User: The target is a DUF4326 domain-containing protein.

Target sequence: MAVLNKHHHGGQIPQGAVNIMRGTLFGNPFVIGRDGDRTEVVEKYRQYLWKRIREDYTFMNAVYKLHGRDLCCCCAPAACHGHVLERAAAWLELRSRPAEENQSDAPAGR

Starting nanobody, numbered sequentially along its chain: DVQLVESGGGLVQAGGSLGLSCAASGTIYNVLTVGWYRQAPGKQREMVATSRIDGSTRYADSAKGRFTISRDNAKNTVYLQMNSLKPEDTAVYYCNYFYLDKNLRRVHYWGQGTQVTVSS

Computed backbone of the complex, before any changes:
Amino acid sequence: MAVLNKHHHGGQIPQGAVNIMRGTLFGNPFVIGRDGDRTEVVEKYRQYLWKRIREDYTFMNAVYKLHGRDLCCCCAPAACHGHVLERAAAWLELRSRPAEENQSDAPAGR
Amino acid sequence: DVQLVESGGGLVQAGGSLGLSCAASGTIYNVLTVGWYRQAPGKQREMVATSRIDGSTRYADSAKGRFTISRDNAKNTVYLQMNSLKPEDTAVYYCNYFYLDKNLRRVHYWGQGTQVTVSS
Repeated sequence: MAVLNKHHHGGQIPQGAVNIMRGTLFGNPFVIGRDGDRTEVVEKYRQYLWKRIREDYTFMNAVYKLHGRDLCCCCAPAACHGHVLERAAAWLELRSRPAEENQSDAPAGR
Repeated sequence: DVQLVESGGGLVQAGGSLGLSCAASGTIYNVLTVGWYRQAPGKQREMVATSRIDGSTRYADSAKGRFTISRDNAKNTVYLQMNSLKPEDTAVYYCNYFYLDKNLRRVHYWGQGTQVTVSS
């Protein structure tokens, strides 16, 4: 699972990758400048993502299904929320395992 | 609070089939894994089948090829289709919902159980 930039792939979404750019289900609604600097915008996205995961089963399921798939954006690393999505998907996959398979109590998505 | 309502158990002859269902009522935040477990008299509760949120499934060896777990996320309901039933399948069957609460803590809910009895 990797975060790809479509400008490194001929301006197209590579086969099998999920489009995470603005305007998609996984897009970052926060704008650098208006909503803070680059670091602040990515942190706002992380908080927004986990709030939405906690409150919306359909959205949580959609994020879970990203696990193991490449994610494609157009502005990495400058505006890339893709690593936040990657970590969230991985965390949900780990937590979905039966208790005898899950040894960690600490959530990764803090 | 969440309540699990199981149905579909009963008495059946060996070789027969039963379909179990488990509907969740109340507030459920995020269901990660649903499952069916069973407990025969004098034995420990054992996993029969589980289904993760992505639809992937796992079966106990005793159930593979005969039982099928499925789920309807819109209805918050999980099913167990049991075919080619054997007397050793006689047990109380429990559904389990495994989910994250608002604090991202893992929580299990168990149904009250439904009796399945397979006569020879």

All structures and effects on binding here are computed predictions, not measurements.

Would you expect N30H in CDR1 with F98N in CDR3 to loosen this binder's hold?

Expert: No, the pair is predicted to tighten it. H30 keeps the hydrogen bonds to the backbone of target I53 and R54, and rests against Y57 and M60 instead of R54 and M60. Where F98 lies against target R95 and S96, N98 hydrogen bonds to the backbone of R95 and R97. Exposed backbone may suit a small polar partner, but neither swap can take sole credit. This mutant becomes the parent sequence.

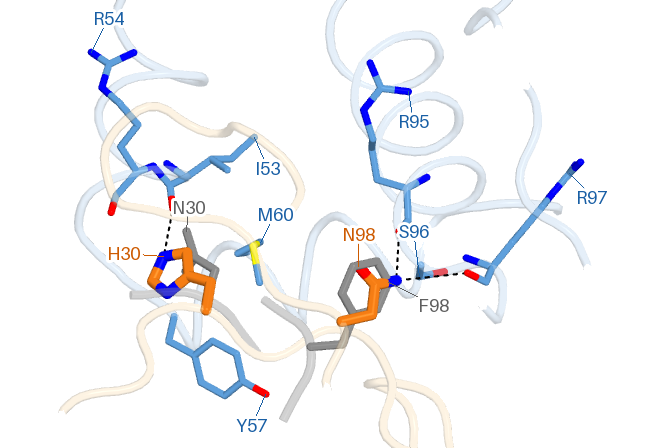
N30H and F98N, old side chains gray and new ones orange, with target residues including R54, Y57 and R95 in blue. The close-ups each come from a single predicted structure, whose polar contacts are dashed; the text counts only contacts that most of the models share.

User: How does R58T in CDR2 fare against the parent sequence?

Expert: About equally, by prediction. Threonine loses the salt bridge to target E101, while binder R45 and M47 gain hydrogen bonds to that residue, perhaps compensating. The parent sequence stays.

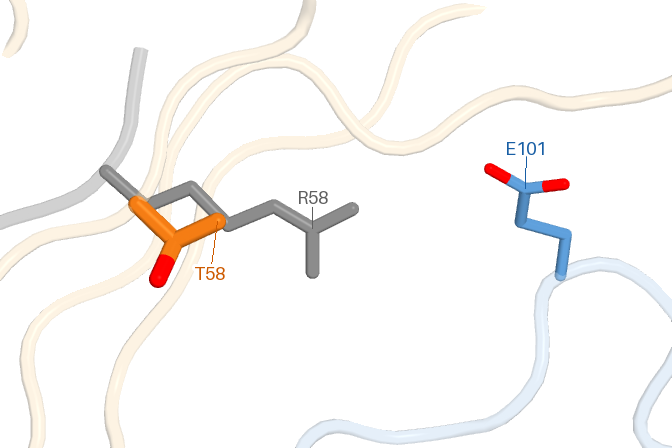
R58T beside target E101.

User: Does the mutant with H30N and R52L bind more tightly?

Expert: No, predicted binding is far weaker, so both swaps are dropped. In the parent sequence, H30 bonds to the target backbone, and R52 in CDR2 forms a salt bridge with target E93. The mutant cannot be placed reliably. Since N30 is tolerated in the starting design, leucine is the likelier cause.

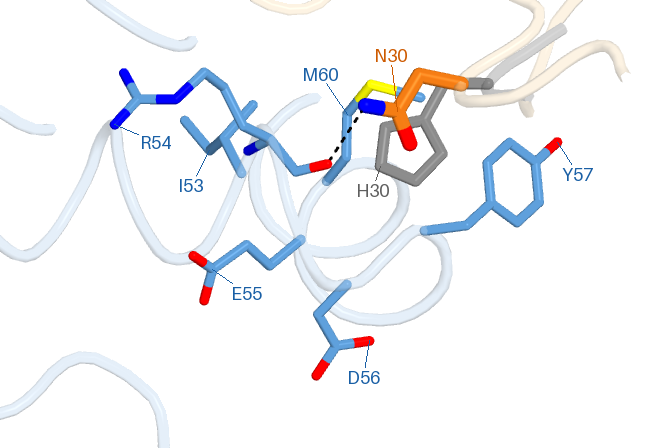
H30N with target I53, R54, Y57 and M60.

User: Would L100V in CDR3 loosen the hold?

Expert: Yes, the predicted hold loosens greatly, and L100 stays. Leucine rests against target W91, and the shorter valine may fail to reach that ring, though the mutant's placement is too uncertain to tell.

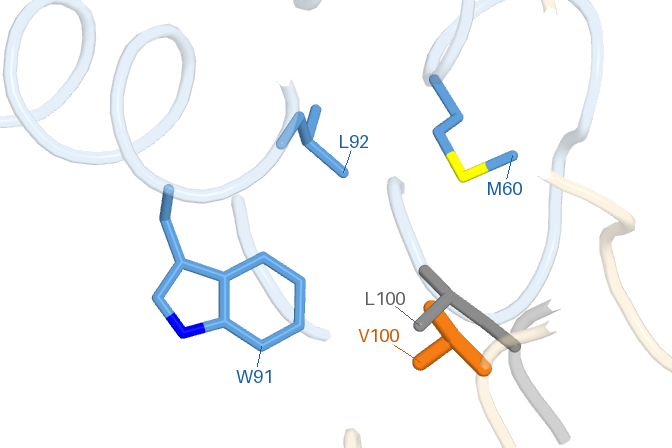
L100V with target M60, W91 and L92.

User: Briefly, how does R58K compare?

Expert: It is predicted to fare about equally. Lysine preserves both the positive charge and the salt bridge to target E101. The parent sequence keeps R58.

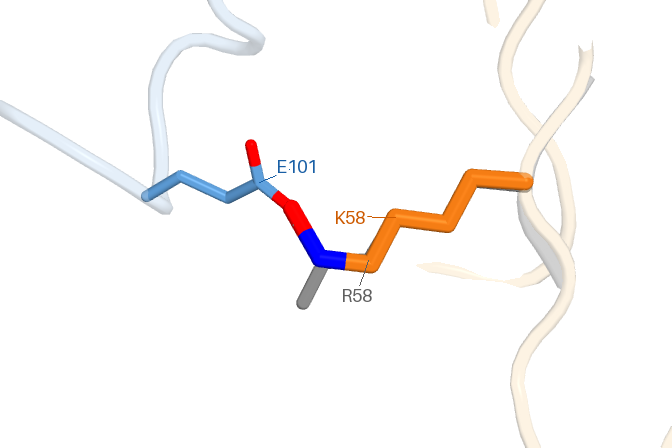
R58K beside target E101.

User: Do R58I and N98Y together give tighter binding?

Expert: No, modelled binding is far weaker, and neither is kept. No dependable complex emerges to show what replaces the bonds to target E101, R95 and R97. Position 58 tolerates other swaps, so suspicion falls on tyrosine, which may be too bulky to reproduce N98's backbone hydrogen bonds.

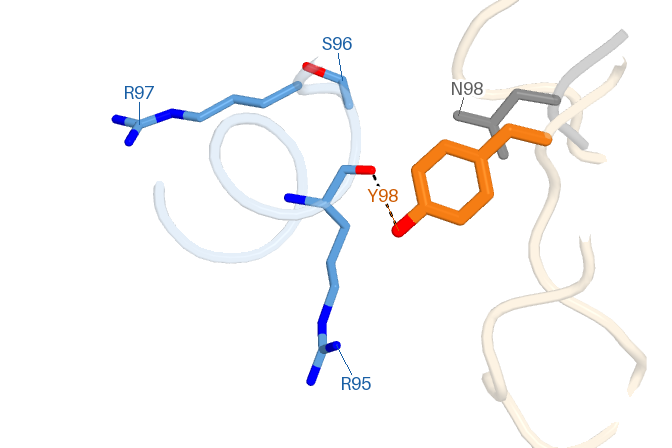
N98Y with target R95, S96 and R97.

User: Would you expect R52N to loosen the hold?

Expert: Yes, the prediction is much looser, so R52 stays. Arginine pairs with target E93 and lies against R97 despite their shared charge. Asparagine instead hydrogen bonds to target Y64 and S96, and binder I53 loses contact with target Y57. The new bonds apparently cannot replace what the larger side chain provides.

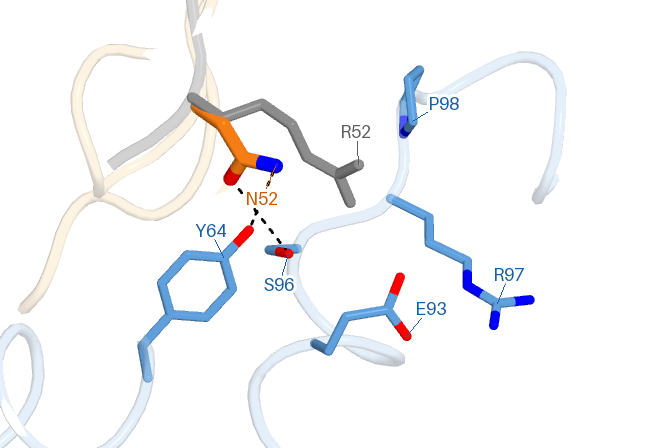
R52N with target Y64, E93, S96 and R97.

User: How does R52N fare when combined with R106V in CDR3?

Expert: Far worse than the parent sequence, by prediction, and both are set aside. N52 only grazes target Y64 and S96. V106 keeps contact with target R95 and adds W91, but loses arginine's hydrogen bond to N102. R52N alone is already very costly, so valine's effect is unclear.

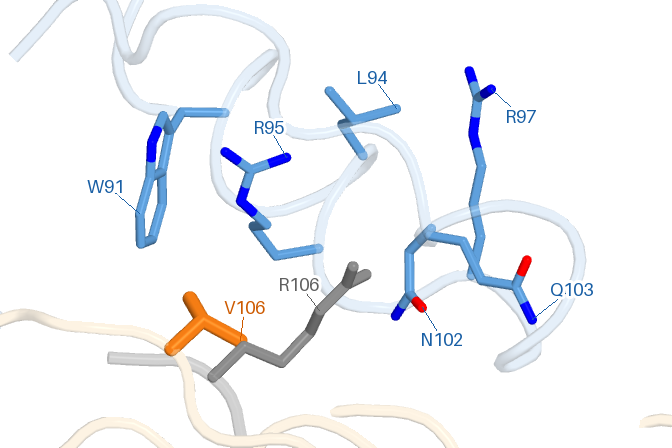
R106V with target W91, R95 and N102.

User: Does the L100P mutant bind more tightly?

Expert: No, computed binding is far weaker, and leucine stays. The mutant has no trustworthy placement. Proline may distort the backbone, but like valine it also lacks leucine's reach toward target W91, which could explain both results.

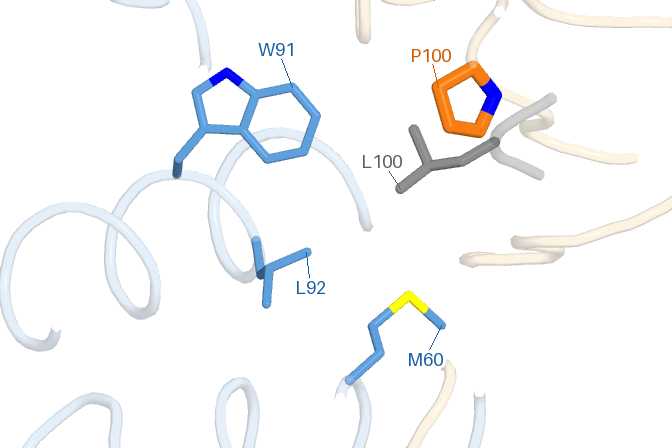
L100P with target M60, W91 and L92.

User: Would Y29E in CDR1 with R106H loosen the hold?

Expert: Yes, the modelled hold loosens sharply, so neither carries forward. E29 loses tyrosine's contact and backbone hydrogen bond with target R54 and finds no stable partner. H106 remains against target R95, trading the bond to N102 for bonds to D105 and the R95 backbone. The cost cannot be assigned to either swap alone.

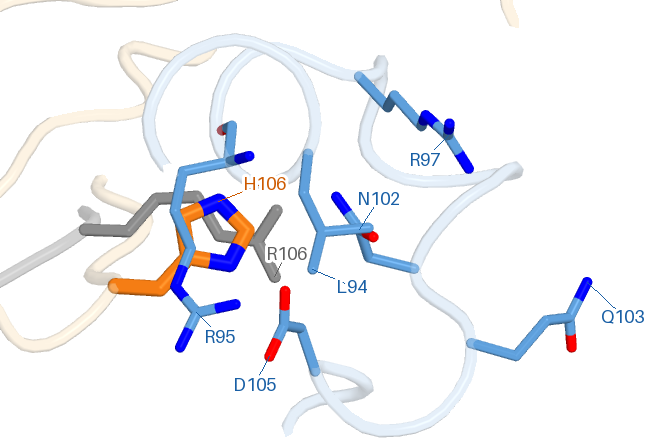
R106H with target R95, N102 and D105.

User: How does K102D in CDR3 fare?

Expert: It is predicted to fare far worse, so K102 stays. Lysine only brushes target R54, and the mutant cannot be positioned with confidence, so contacts don't explain the loss. Charge reversal or an altered loop shape might.

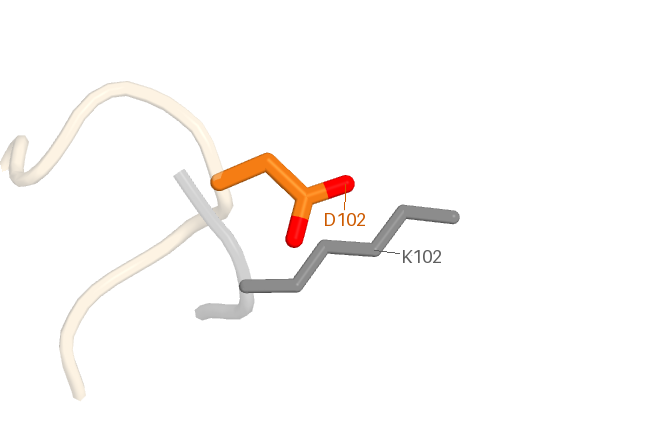
K102D, with no target residue near enough to draw.

User: Does I53F in CDR2 make binding tighter?

Expert: No, predicted binding is essentially unchanged. Isoleucine sits against target Y57, N61 and Y64, and phenylalanine also reaches M60 and S96. The patch seems to accept either hydrophobic side chain without rewarding the extra bulk. The parent sequence keeps isoleucine.

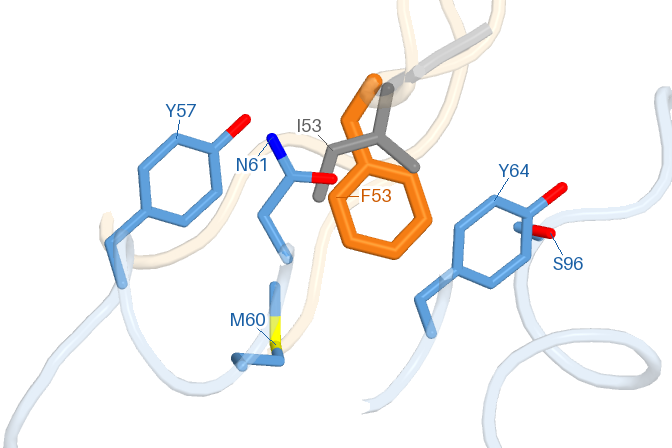
I53F with target Y57, M60, N61, Y64 and S96.

User: Would you expect R52Y to loosen the hold?

Expert: No, it is predicted to tighten it. Tyrosine gives up the salt bridge to target E93 and settles against S96, removing a positive charge from beside R97. Binder M47 also gains contact with target P98. Asparagine and leucine are neutral too, so charge relief alone seems insufficient, and the broad aromatic ring may matter. R52Y joins the parent sequence.

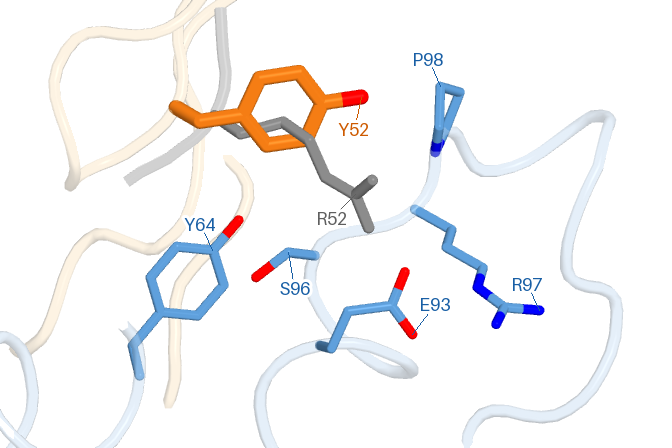
R52Y with target E93, S96, R97 and P98.

User: How does L32M in CDR1 compare with that parent sequence?

Expert: It fares far worse in the prediction, so L32 stays. Leucine nestles against target M60 and R95, and methionine touches these plus L92 and S96. The contacts don't explain the drop, although a branched, less flexible side chain may fit better between these helices.

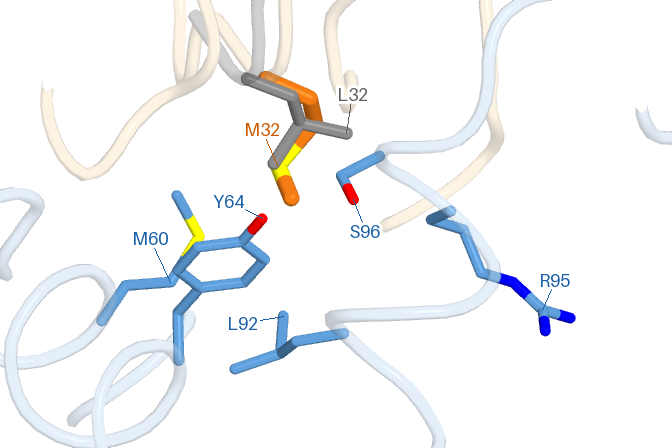
L32M with target M60, L92, R95 and S96.

User: Does the R58E mutant bind more tightly?

Expert: No, computed binding is about the same. Glutamate loses the salt bridge to target E101 and merely skims P98. As even charge reversal is tolerated, that bridge probably contributes little. The parent sequence is unchanged.

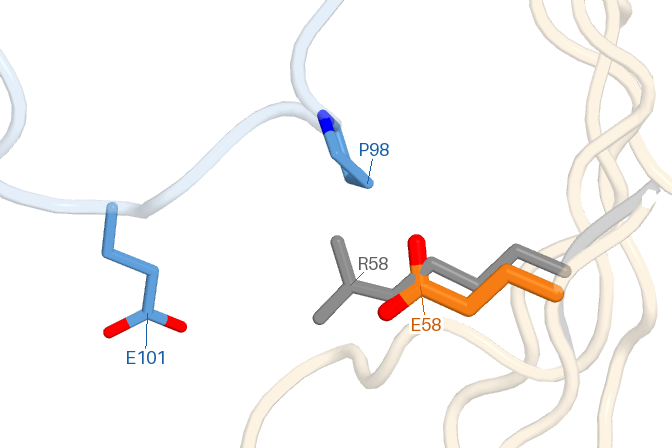
R58E with target P98 and E101.

User: Would Y29S loosen the hold?

Expert: No, the predicted hold tightens. Tyrosine's hydrogen bond to the backbone of target R54 disappears, and serine makes only glancing contact with Y57. The contacts don't account for the gain; perhaps serine helps CDR1 settle. Y29S enters the parent sequence.

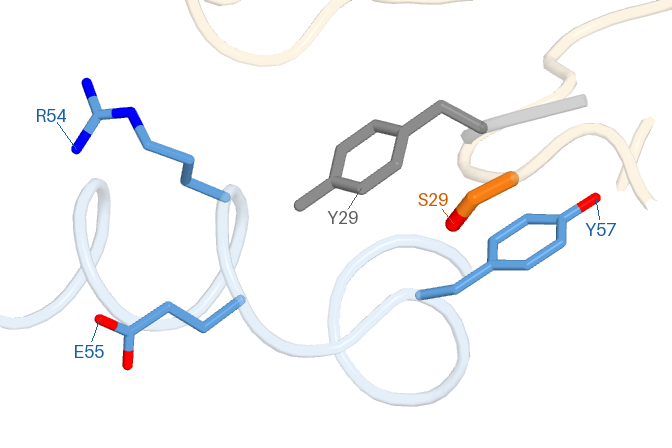
Y29S with target R54, E55 and Y57.

User: How do the CDR3 swaps L104R and R106S fare together?

Expert: Far worse, by prediction, so both are dropped. L104 lies against target W50 and R54, whereas arginine keeps only W50 and brings its charge near target R46, which may repel it. S106 still touches target R95 but loses the hydrogen bond to its backbone. CDR1 also loses bonds to target I53 and Y57. Either swap could be responsible.

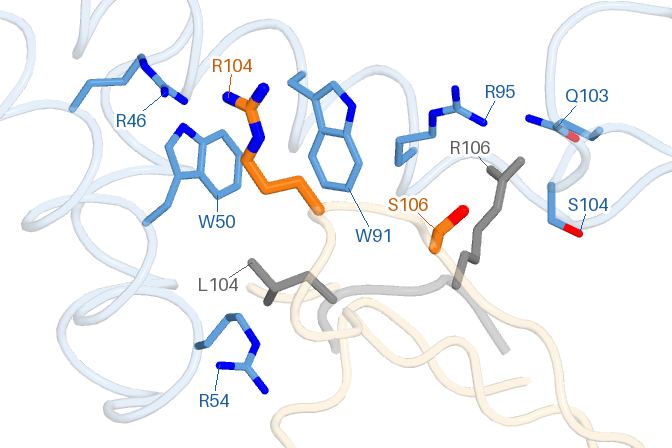
L104R and R106S with target R46, W50, R54 and R95.

User: Does T33E in CDR1 with K102W give tighter binding?

Expert: No, binding is expected to be far weaker, and neither is kept. In the parent sequence, T33 sits against target S96 and K102 hardly meets R54. Glutamate might crowd the interface or tryptophan disturb CDR3, but with no reliable model of the complex, both remain guesses.

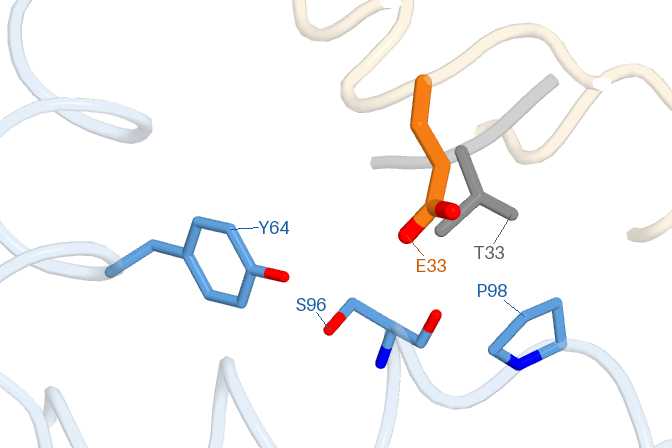
T33E with target Y64, S96 and P98.

User: Would you expect S29N to loosen the hold?

Expert: Yes, the predicted hold loosens greatly, so S29 stays. Asparagine loses serine's faint touch on target Y57 and gains no lasting contact. That seems too small a change to explain the result, and size alone is an unlikely answer because tyrosine is tolerated here.

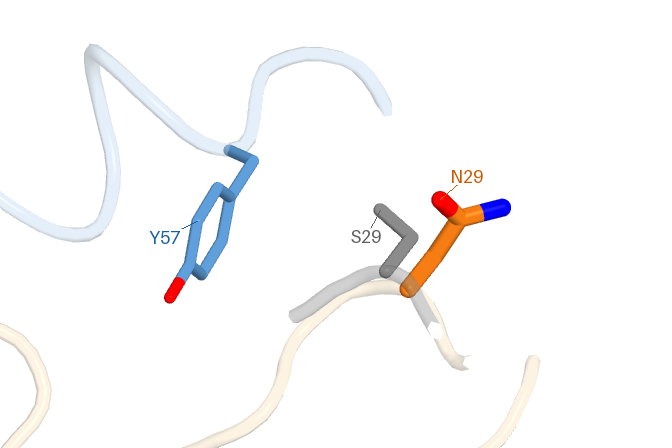
S29N beside target Y57.

User: Which design is best overall, and what does this target want from a binder?

Expert: The best carries Y29S, N30H, R52Y and F98N. It is predicted to bind far better than the start, with a confidently modelled interface.

Final sequence: DVQLVESGGGLVQAGGSLGLSCAASGTISHVLTVGWYRQAPGKQREMVATSYIDGSTRYADSAKGRFTISRDNAKNTVYLQMNSLKPEDTAVYYCNYNYLDKNLRRVHYWGQGTQVTVSS

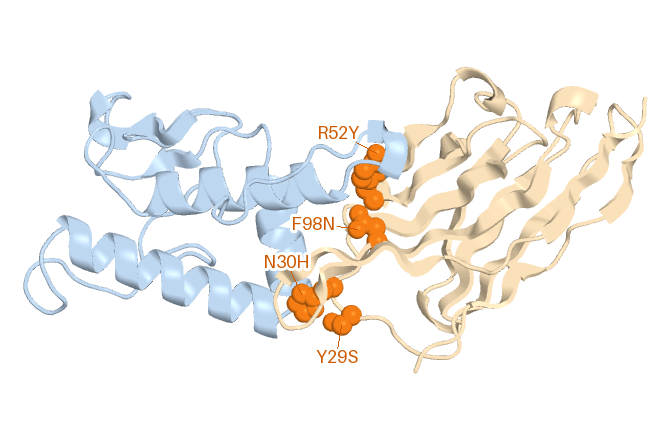
The final complex, target pale blue and binder pale orange, with the side chains changed by Y29S, N30H, R52Y and F98N as orange spheres.

The predictions favor well-fitted hydrophobic side chains against the target's helices: binder L32 at target M60 and R95, L100 at W91, and probably L104 at W50. Either isoleucine or phenylalanine at binder position 53 suits target Y57, N61 and Y64, and tyrosine is the best residue tried at 52, against target S96.

They also favor polar groups that reach the target's backbone, with binder H30 bonding to target I53 and R54, and binder N98 and R106 to target R95, though none of these is tested alone. Serine is preferred at binder position 29 despite minimal contact, while 58 accepts positive, neutral or negative side chains.

In the binder, the predictions argue against shortening L100, methionine at 32, asparagine at 29 or 52, and aspartate at 102. Tyrosine at 98, glutamate at 33 and arginine at 104 are suspect only from paired swaps. Additional contacts alone do not reliably improve predicted binding.